# Side-chain substitutions in a minibinder against a bacterial YceI family protein

A phenylalanine of the target, ringed by side chains from the binder's helices, was the landmark of this site on a bacterial YceI family protein. All structures and outcomes described here were computed, and none was measured experimentally.

Target sequence: MTMNTPMGPQTGDLKLTSNGDTLEGTMVGPQGEVALEDGKIDGDNLTWKVTAAQMNMVIEFKATVDGDKMTGEAELGSFGKATLEATRA

Starting binder, 89 residues: SNAAAFIGNGGEATIKMSMSMKSPYDAEELEAAGQRLLSAVWNVIFQDEEIKGMSKEEQERKTKQYIKELMDAHREFEEVKARLAAENQ

Co-folded model of the target and the binder:
Amino acid sequence: MTMNTPMGPQTGDLKLTSNGDTLEGTMVGPQGEVALEDGKIDGDNLTWKVTAAQMNMVIEFKATVDGDKMTGEAELGSFGKATLEATRA
Amino acid sequence: SNAAAFIGNGGEATIKMSMSMKSPYDAEELEAAGQRLLSAVWNVIFQDEEIKGMSKEEQERKTKQYIKELMDAHREFEEVKARLAAENQ
Repeated sequence: MTMNTPMGPQTGDLKLTSNGDTLEGTMVGPQGEVALEDGKIDGDNLTWKVTAAQMNMVIEFKATVDGDKMTGEAELGSFGKATLEATRA
Repeated sequence: SNAAAFIGNGGEATIKMSMSMKSPYDAEELEAAGQRLLSAVWNVIFQDEEIKGMSKEEQERKTKQYIKELMDAHREFEEVKARLAAENQ
């Protein structure tokens, strides 16, 4: 059986607000939303976490902003690292 | 700061994001296994909204399915990684 589902990048939205040095918001995927935790803004850098509650798995994000773009990485617990690329809508 | 400007002041910014597990080598099999692993992690992160209206029994079944898919994808990723490491010694 030939696979017809794209096996490329996972996509979604970040709905972000700031409160001083604190980053707040949600990550939105096709199946739902999850709130950001421990969000911080430091110069050009953003860090935040999300938790997959059913497994108590914490995913840690760190990213750098350059203009209307943001790039970074996600630590997927013990499952590896992913690259993050994002653009302001 | 650039990060603060990226988010904007007082309002909610919507940011389109894309995540991938890129191989540092030209190892298509490892990259494909990594994308499947990331997809499985993605599903575990966002499952709460998808299952919200299901019965408790159905929620438990769906969660178990997502966790199994994540564990299977992780096992495949590790097996591919180990095979490639053995081939390069």

The binder's strand paired with target strands on both sides, along Gln10 to Leu16 and Thr83 to Ala89. Its first helix lay near target Leu16 and Val65, while helices 2 and 3 covered target Met55, Leu76 and that phenylalanine, Phe79. Each variant was made from the current lead, initially the starting binder.

## Ala3→Gly + Ser39→Ala + Asn43→Tyr

Against the current lead, predicted binding was equivalent. In helix 1, Gly3 kept the backbone hydrogen bond to target Gly43 but lost alanine's packing on Asp44 and Leu46. In helix 2, Ala39 still only grazed target Gln10, and Tyr43 replaced a hydrogen bond to target Gln31 with packing.

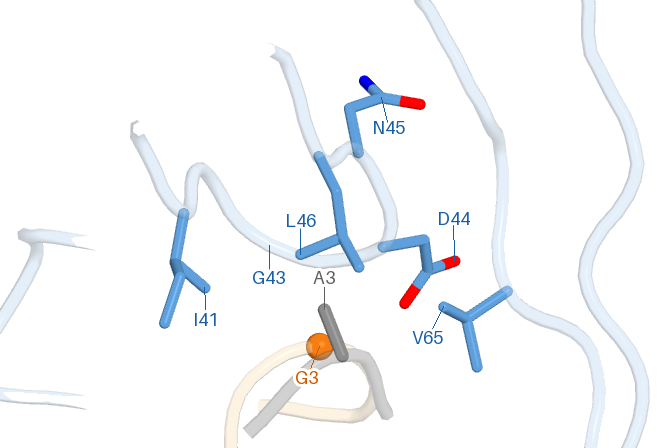
Ala3→Gly, with the old side chain gray, the new orange, and target residues including Gly43, Asp44 and Leu46 blue. Here and below, any dashes link polar atoms that lie close in one sampled model; some don't hold up in repeat predictions, and the text doesn't count them.

## Ser39→Arg

When Ser39→Arg was introduced, the modelled complex was about as tight as before. The longer side chain reached from helix 2 to target Met7 and Gln10, apparently to little effect.

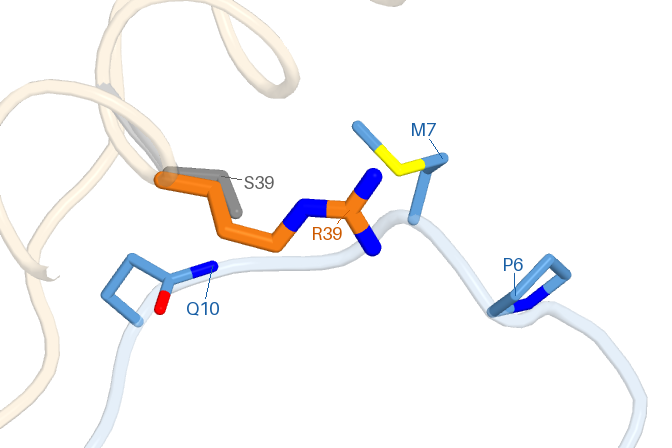
Ser39→Arg with target Pro6, Met7 and Gln10.

## Ile7→Trp + Met21→Gln + Leu38→Trp

These substitutions left the binder's predicted hold looser. Trp7 kept isoleucine's helix 1 contacts and added target Leu46. On the strand, Gln21 lost target Ala82, while Trp38 in helix 2 left target Gln10 and spread over Ala74, Glu75 and Gly80 to Ala82. Either added bulk or lost nonpolar packing could have been responsible.

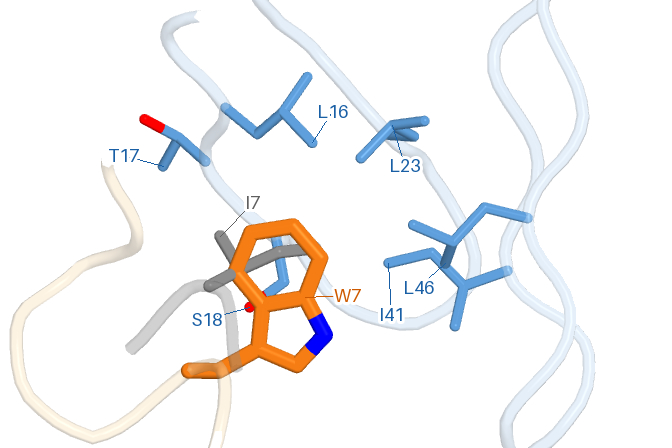
Ile7→Trp with target Leu16, Leu23, Ile41 and Leu46.

## Ala3→His + Ile15→Lys + Met19→Ser

Placed in the current lead, this set shifted predicted binding very unfavorably. The binder could not be positioned reliably, so the new contacts were unknown. Ala3 had rested on target Leu46, Ile15 on target Leu14 and Leu16, and Met19 on target Phe61 and Leu84, nonpolar surfaces probably ill suited to polar replacements.

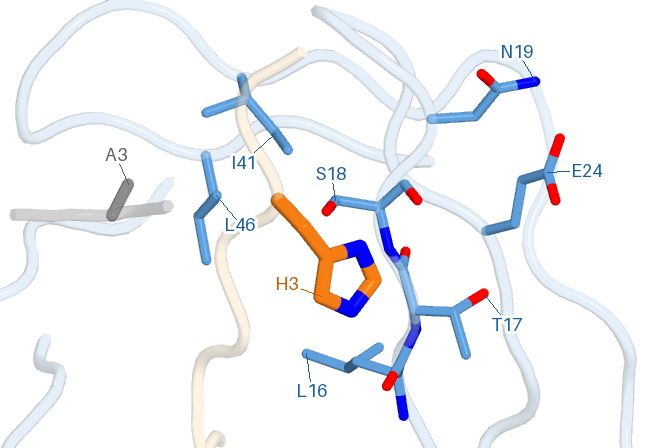
Ala3→His, laid onto the earlier design's pose, with target Leu16, Ile41 and Leu46.

## Val41→Gly

There was reason to expect much weaker binding from Val41→Gly. Valine had packed from helix 2 onto target Leu76, and glycine made no lasting contact. The substitution probably left a cavity and may also have destabilized the helix.

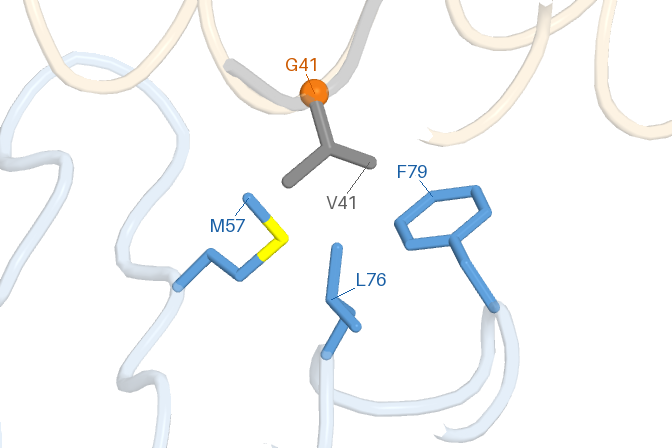
Val41→Gly with target Met57, Leu76 and Phe79.

## Ile67→Val

Swapped into the current lead, Ile67→Val did not appreciably alter predicted binding. Though a carbon shorter, valine still reached target Met55 from helix 3.

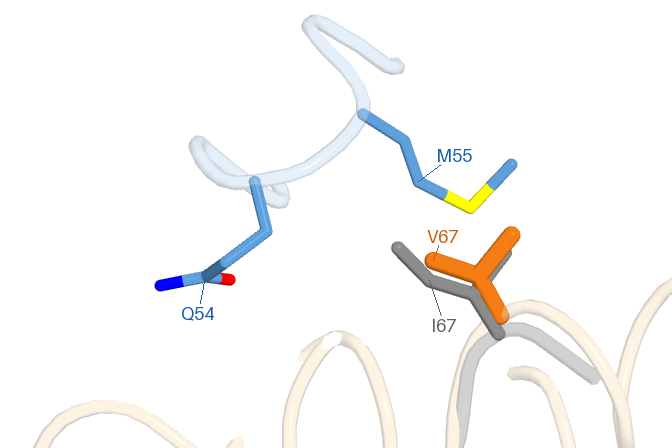
Ile67→Val with target Gln54 and Met55.

## Glu49→Pro

This variant and the current lead were computed to bind about equally. The helix 2 residue moved its contact from target Gly32 to Gln31. Proline often disrupts helices, but seemed tolerated here.

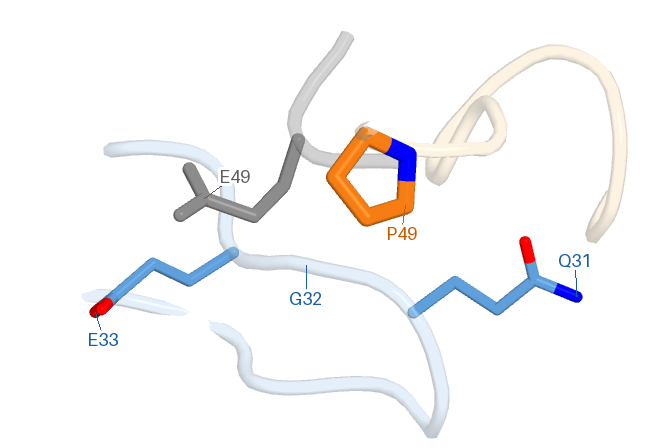
Glu49→Pro with target Gln31, Gly32 and Glu33.

## Phe6→Leu

With Phe6→Leu introduced, the complex was predicted to be essentially no different in strength. From helix 1, leucine lost target Lys69 but retained Val65, Asp68, Met70 and Arg88, suggesting that this patch did not require a ring.

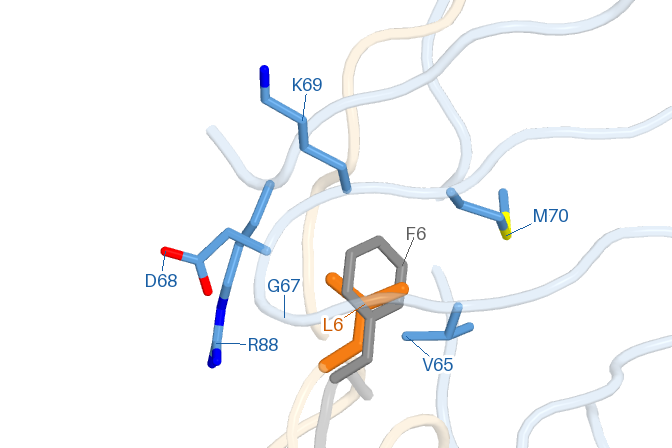
Phe6→Leu with target Val65, Met70 and Arg88.

## Ser1→Met + Ile15→Asn + Gln35→Ser

Together these loosened the modelled hold on the target. Asn15 preserved strand pairing, but its packing moved from target Leu14 and Leu16 to Thr87 and Arg88, plausibly because an amide suited the leucines poorly. Met1 also lost the hydrogen bond to target Gly43, and Ser35 the packing on target Met7, so the cost could not be assigned to one position.

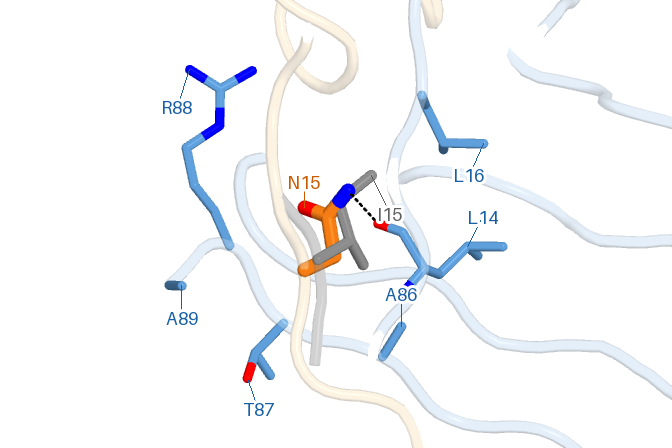
Ile15→Asn with target Leu14, Leu16, Thr87 and Arg88.

## Ile15→Gln + Met21→Arg + Met71→Ala

In the current lead, this combination shifted computed binding sharply for the worse. Gln15 stayed paired with target Leu14 but no longer packed against it. Arg21 traded target Ala82 for a hydrogen bond to the Phe79 backbone, and Ala71 in helix 3 fell short of target Phe79. Each surrendered a nonpolar contact, and the losses may have added up.

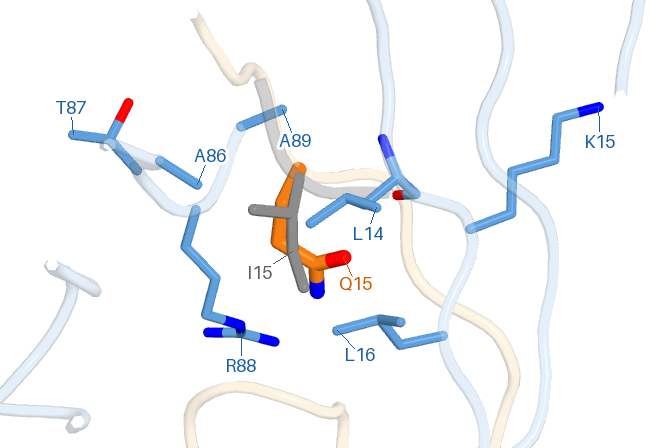
Ile15→Gln with target Leu14, Leu16, Thr87 and Arg88.

## Leu37→Ala

Leu37→Ala was expected to make binding weaker. Alanine still touched target Phe79 from helix 2, but a methyl group presumably covered less of the ring than leucine had.

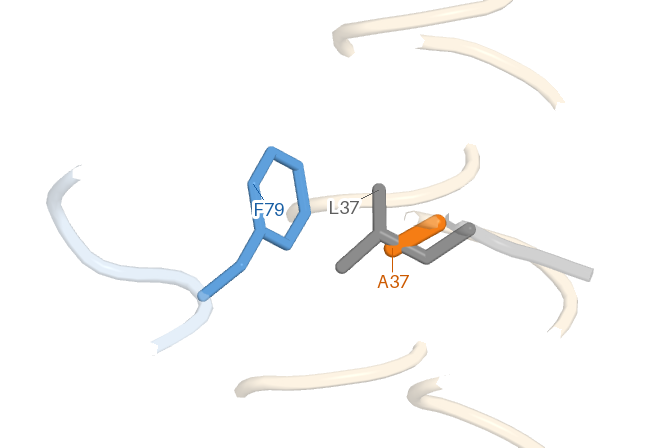
Leu37→Ala with target Phe79.

## Phe6→Trp + Glu12→Arg + Asp48→Leu

Swapping these in left predicted binding about the same. Trp6 kept most of phenylalanine's packing and hydrogen-bonded to the backbone of target Gly67 and Asp68. In the loop, Arg12 brought a like charge near target Lys15 but gained a backbone bond to Ala89, as the adjoining strand changed partners. Leu48, like aspartate, only brushed target Gln54. Gains and losses may have cancelled.

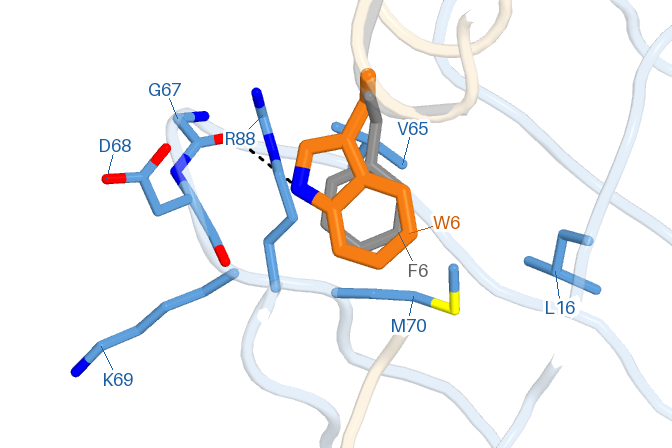
Phe6→Trp with target Val65, Gly67, Asp68 and Met70.

## Met21→Trp

Relative to the current lead, predicted binding was worse. Methionine had packed on target Ala82 from the end of the binder's strand, whereas tryptophan only skimmed target Lys81 and Ala82. The rigid ring perhaps could not settle where a flexible chain had.

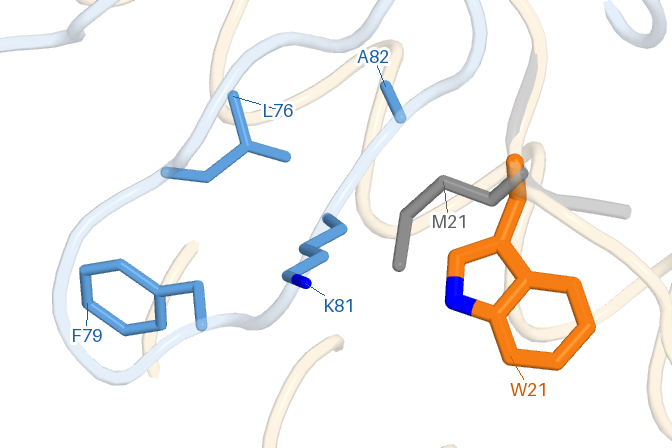
Met21→Trp with target Leu76, Phe79, Lys81 and Ala82.

## Leu70→Tyr

When Leu70→Tyr was introduced, the modelled complex was far weaker. Tyrosine in helix 3 kept target Met55 and Phe79 and added Met57, but binder Met71 lost its contact with target Phe79. The contacts alone hardly explained so large a drop; crowding or a buried hydroxyl might have contributed.

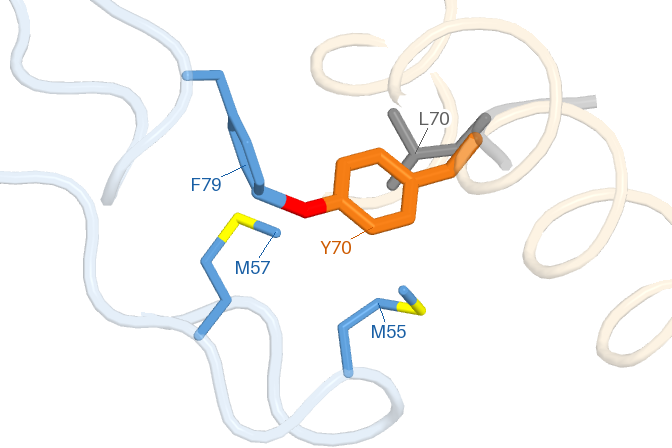
Leu70→Tyr with target Met55, Met57 and Phe79.

## Leu38→Ser

Leu38→Ser left the predicted hold tighter, and this variant became the current lead. Leucine had packed from helix 2 on target Gln10 and Ala82, while serine scarcely reached Gln10. Binder Met19 moved from target Phe61 and Leu84 onto Leu76 and Ala82, and binder Met21 left Ala82. The smaller residue may have let the strand repack, although the contacts gave no clear reason for the gain.

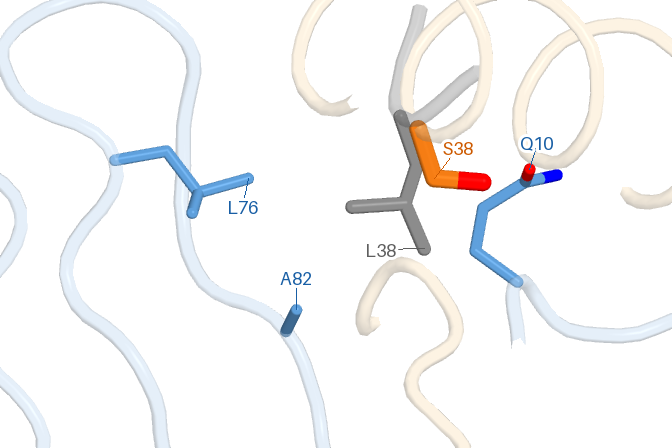
Leu38→Ser with target Gln10, Leu76 and Ala82.

## Ser20→Arg + Ser39→Arg + Gln47→Leu

Placed in the current lead, these shifted predicted binding favorably and were carried forward with Ser38. On the strand, Arg20 kept its contacts with target Pro9 and Thr83 and added a hydrogen bond from its backbone to Thr83, on which binder Lys22 now packed. Arg39 reached target Pro6, and Leu47 lay against target Gln54 as glutamine had. Ser39→Arg alone had been neutral, but in a different background, so no single substitution could be credited.

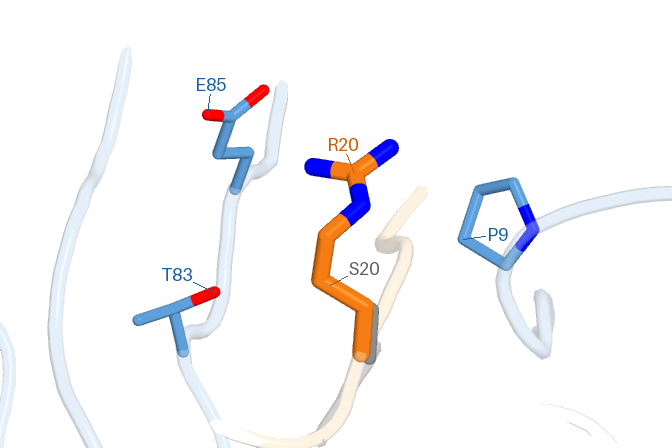
Ser20→Arg with target Pro9, Thr83 and Glu85.

## Met17→Lys

There was reason to expect far weaker binding with Met17→Lys. Lysine kept the strand's backbone bond to target Gly12 and, like methionine, lay among target Leu14, Leu84 and Ala86, now touching Met27 too. Burying a charge in that nonpolar pocket was the likely penalty.

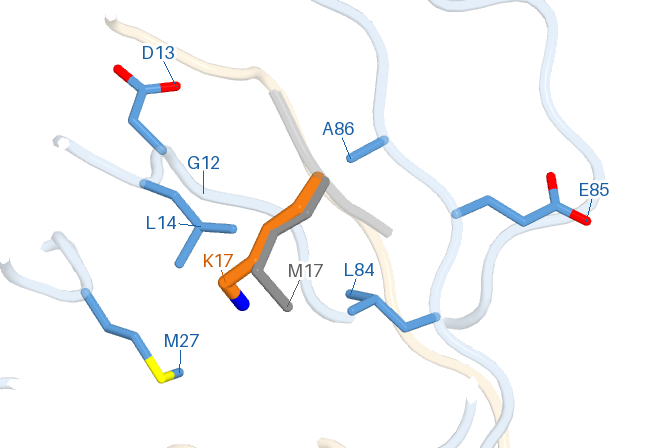
Met17→Lys with target Leu14, Met27, Leu84 and Ala86.

## Asn2→Asp + Lys16→Leu + Ile45→Arg

Swapped into the current lead, this set severely impaired predicted binding. No trustworthy arrangement of the complex emerged, leaving only the old contacts as a guide. Asn2 had hydrogen-bonded to target Asp44, which aspartate might repel. Leucine could not keep Lys16's salt bridge to target Asp13, and arginine put a charge where Ile45 had met target Val50 and Ile59.

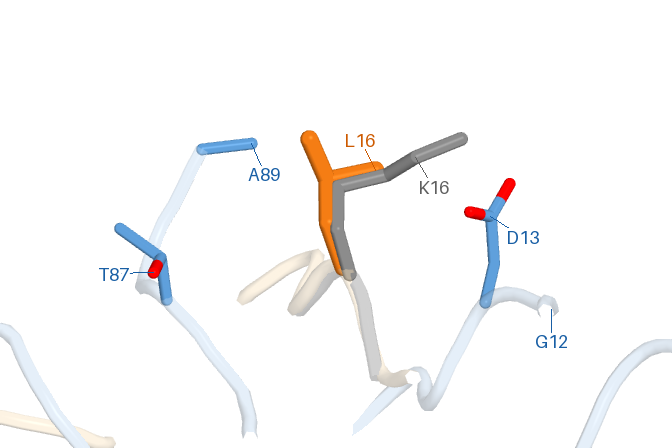
Lys16→Leu with target Gly12, Asp13, Thr87 and Ala89.

## Ala3→Lys + Met21→Trp + Lys22→Gln

Compared with the current lead, computed binding was far worse. Lys3 lost the backbone bond to target Gly43 and packed on Ile41 instead. Trp21 spread across target Leu76 and Phe79 to Ala82, while Gln22 in the loop exchanged a salt bridge with target Glu73 for hydrogen bonds to Glu73 and Thr83. Trp21 had been unfavorable alone in the starting binder, but any of the three could have contributed here.

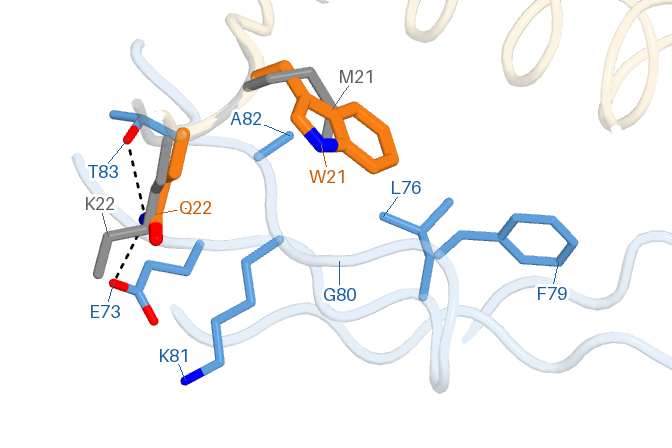
Lys22→Gln and Met21→Trp with target Glu73, Leu76, Phe79 and Thr83.

## The final design and what the target wants

The best design carried Leu38→Ser + Ser20→Arg + Ser39→Arg + Gln47→Leu and was predicted to bind far better than the start, with a confidently modelled interface.

Final sequence: SNAAAFIGNGGEATIKMSMRMKSPYDAEELEAAGQRLSRAVWNVIFLDEEIKGMSKEEQERKTKQYIKELMDAHREFEEVKARLAAENQ

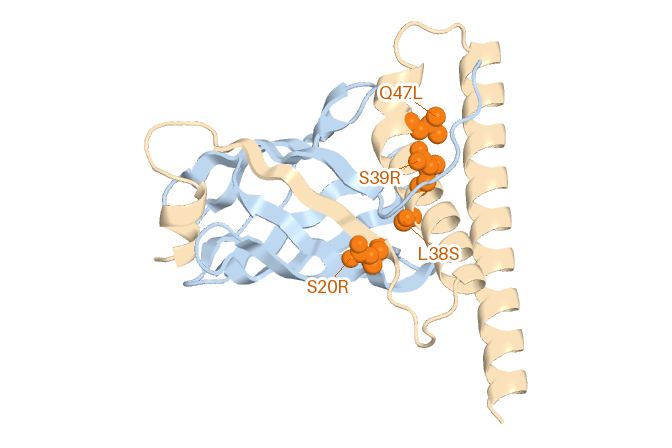
The whole final complex, with the target pale blue, the binder pale orange and side chains that differ from the start as orange spheres.

The predictions favored a binder strand paired along both edges, with nonpolar side chains facing target Leu14, Leu16 and Leu84. The evidence was most direct for binder Met17, while support for Ile15 and Met19 came only from combined substitutions. Around target Met55, Leu76 and Phe79, they favored aliphatic side chains of moderate size, as in binder Leu37, Val41 and Leu70. Serine was preferred to leucine at binder position 38, and Arg20, Arg39 and Leu47 helped as a group. Binder positions 6, 49 and 67 tolerated the replacements tried.

The predictions argued against lysine at binder position 17, trimming 37 or 41, and large aromatic rings at 21 or 70. Less directly, they favored keeping binder position 3 small and 45 nonpolar, and preserving the salt bridges from binder Lys16 and Lys22 to target Asp13 and Glu73.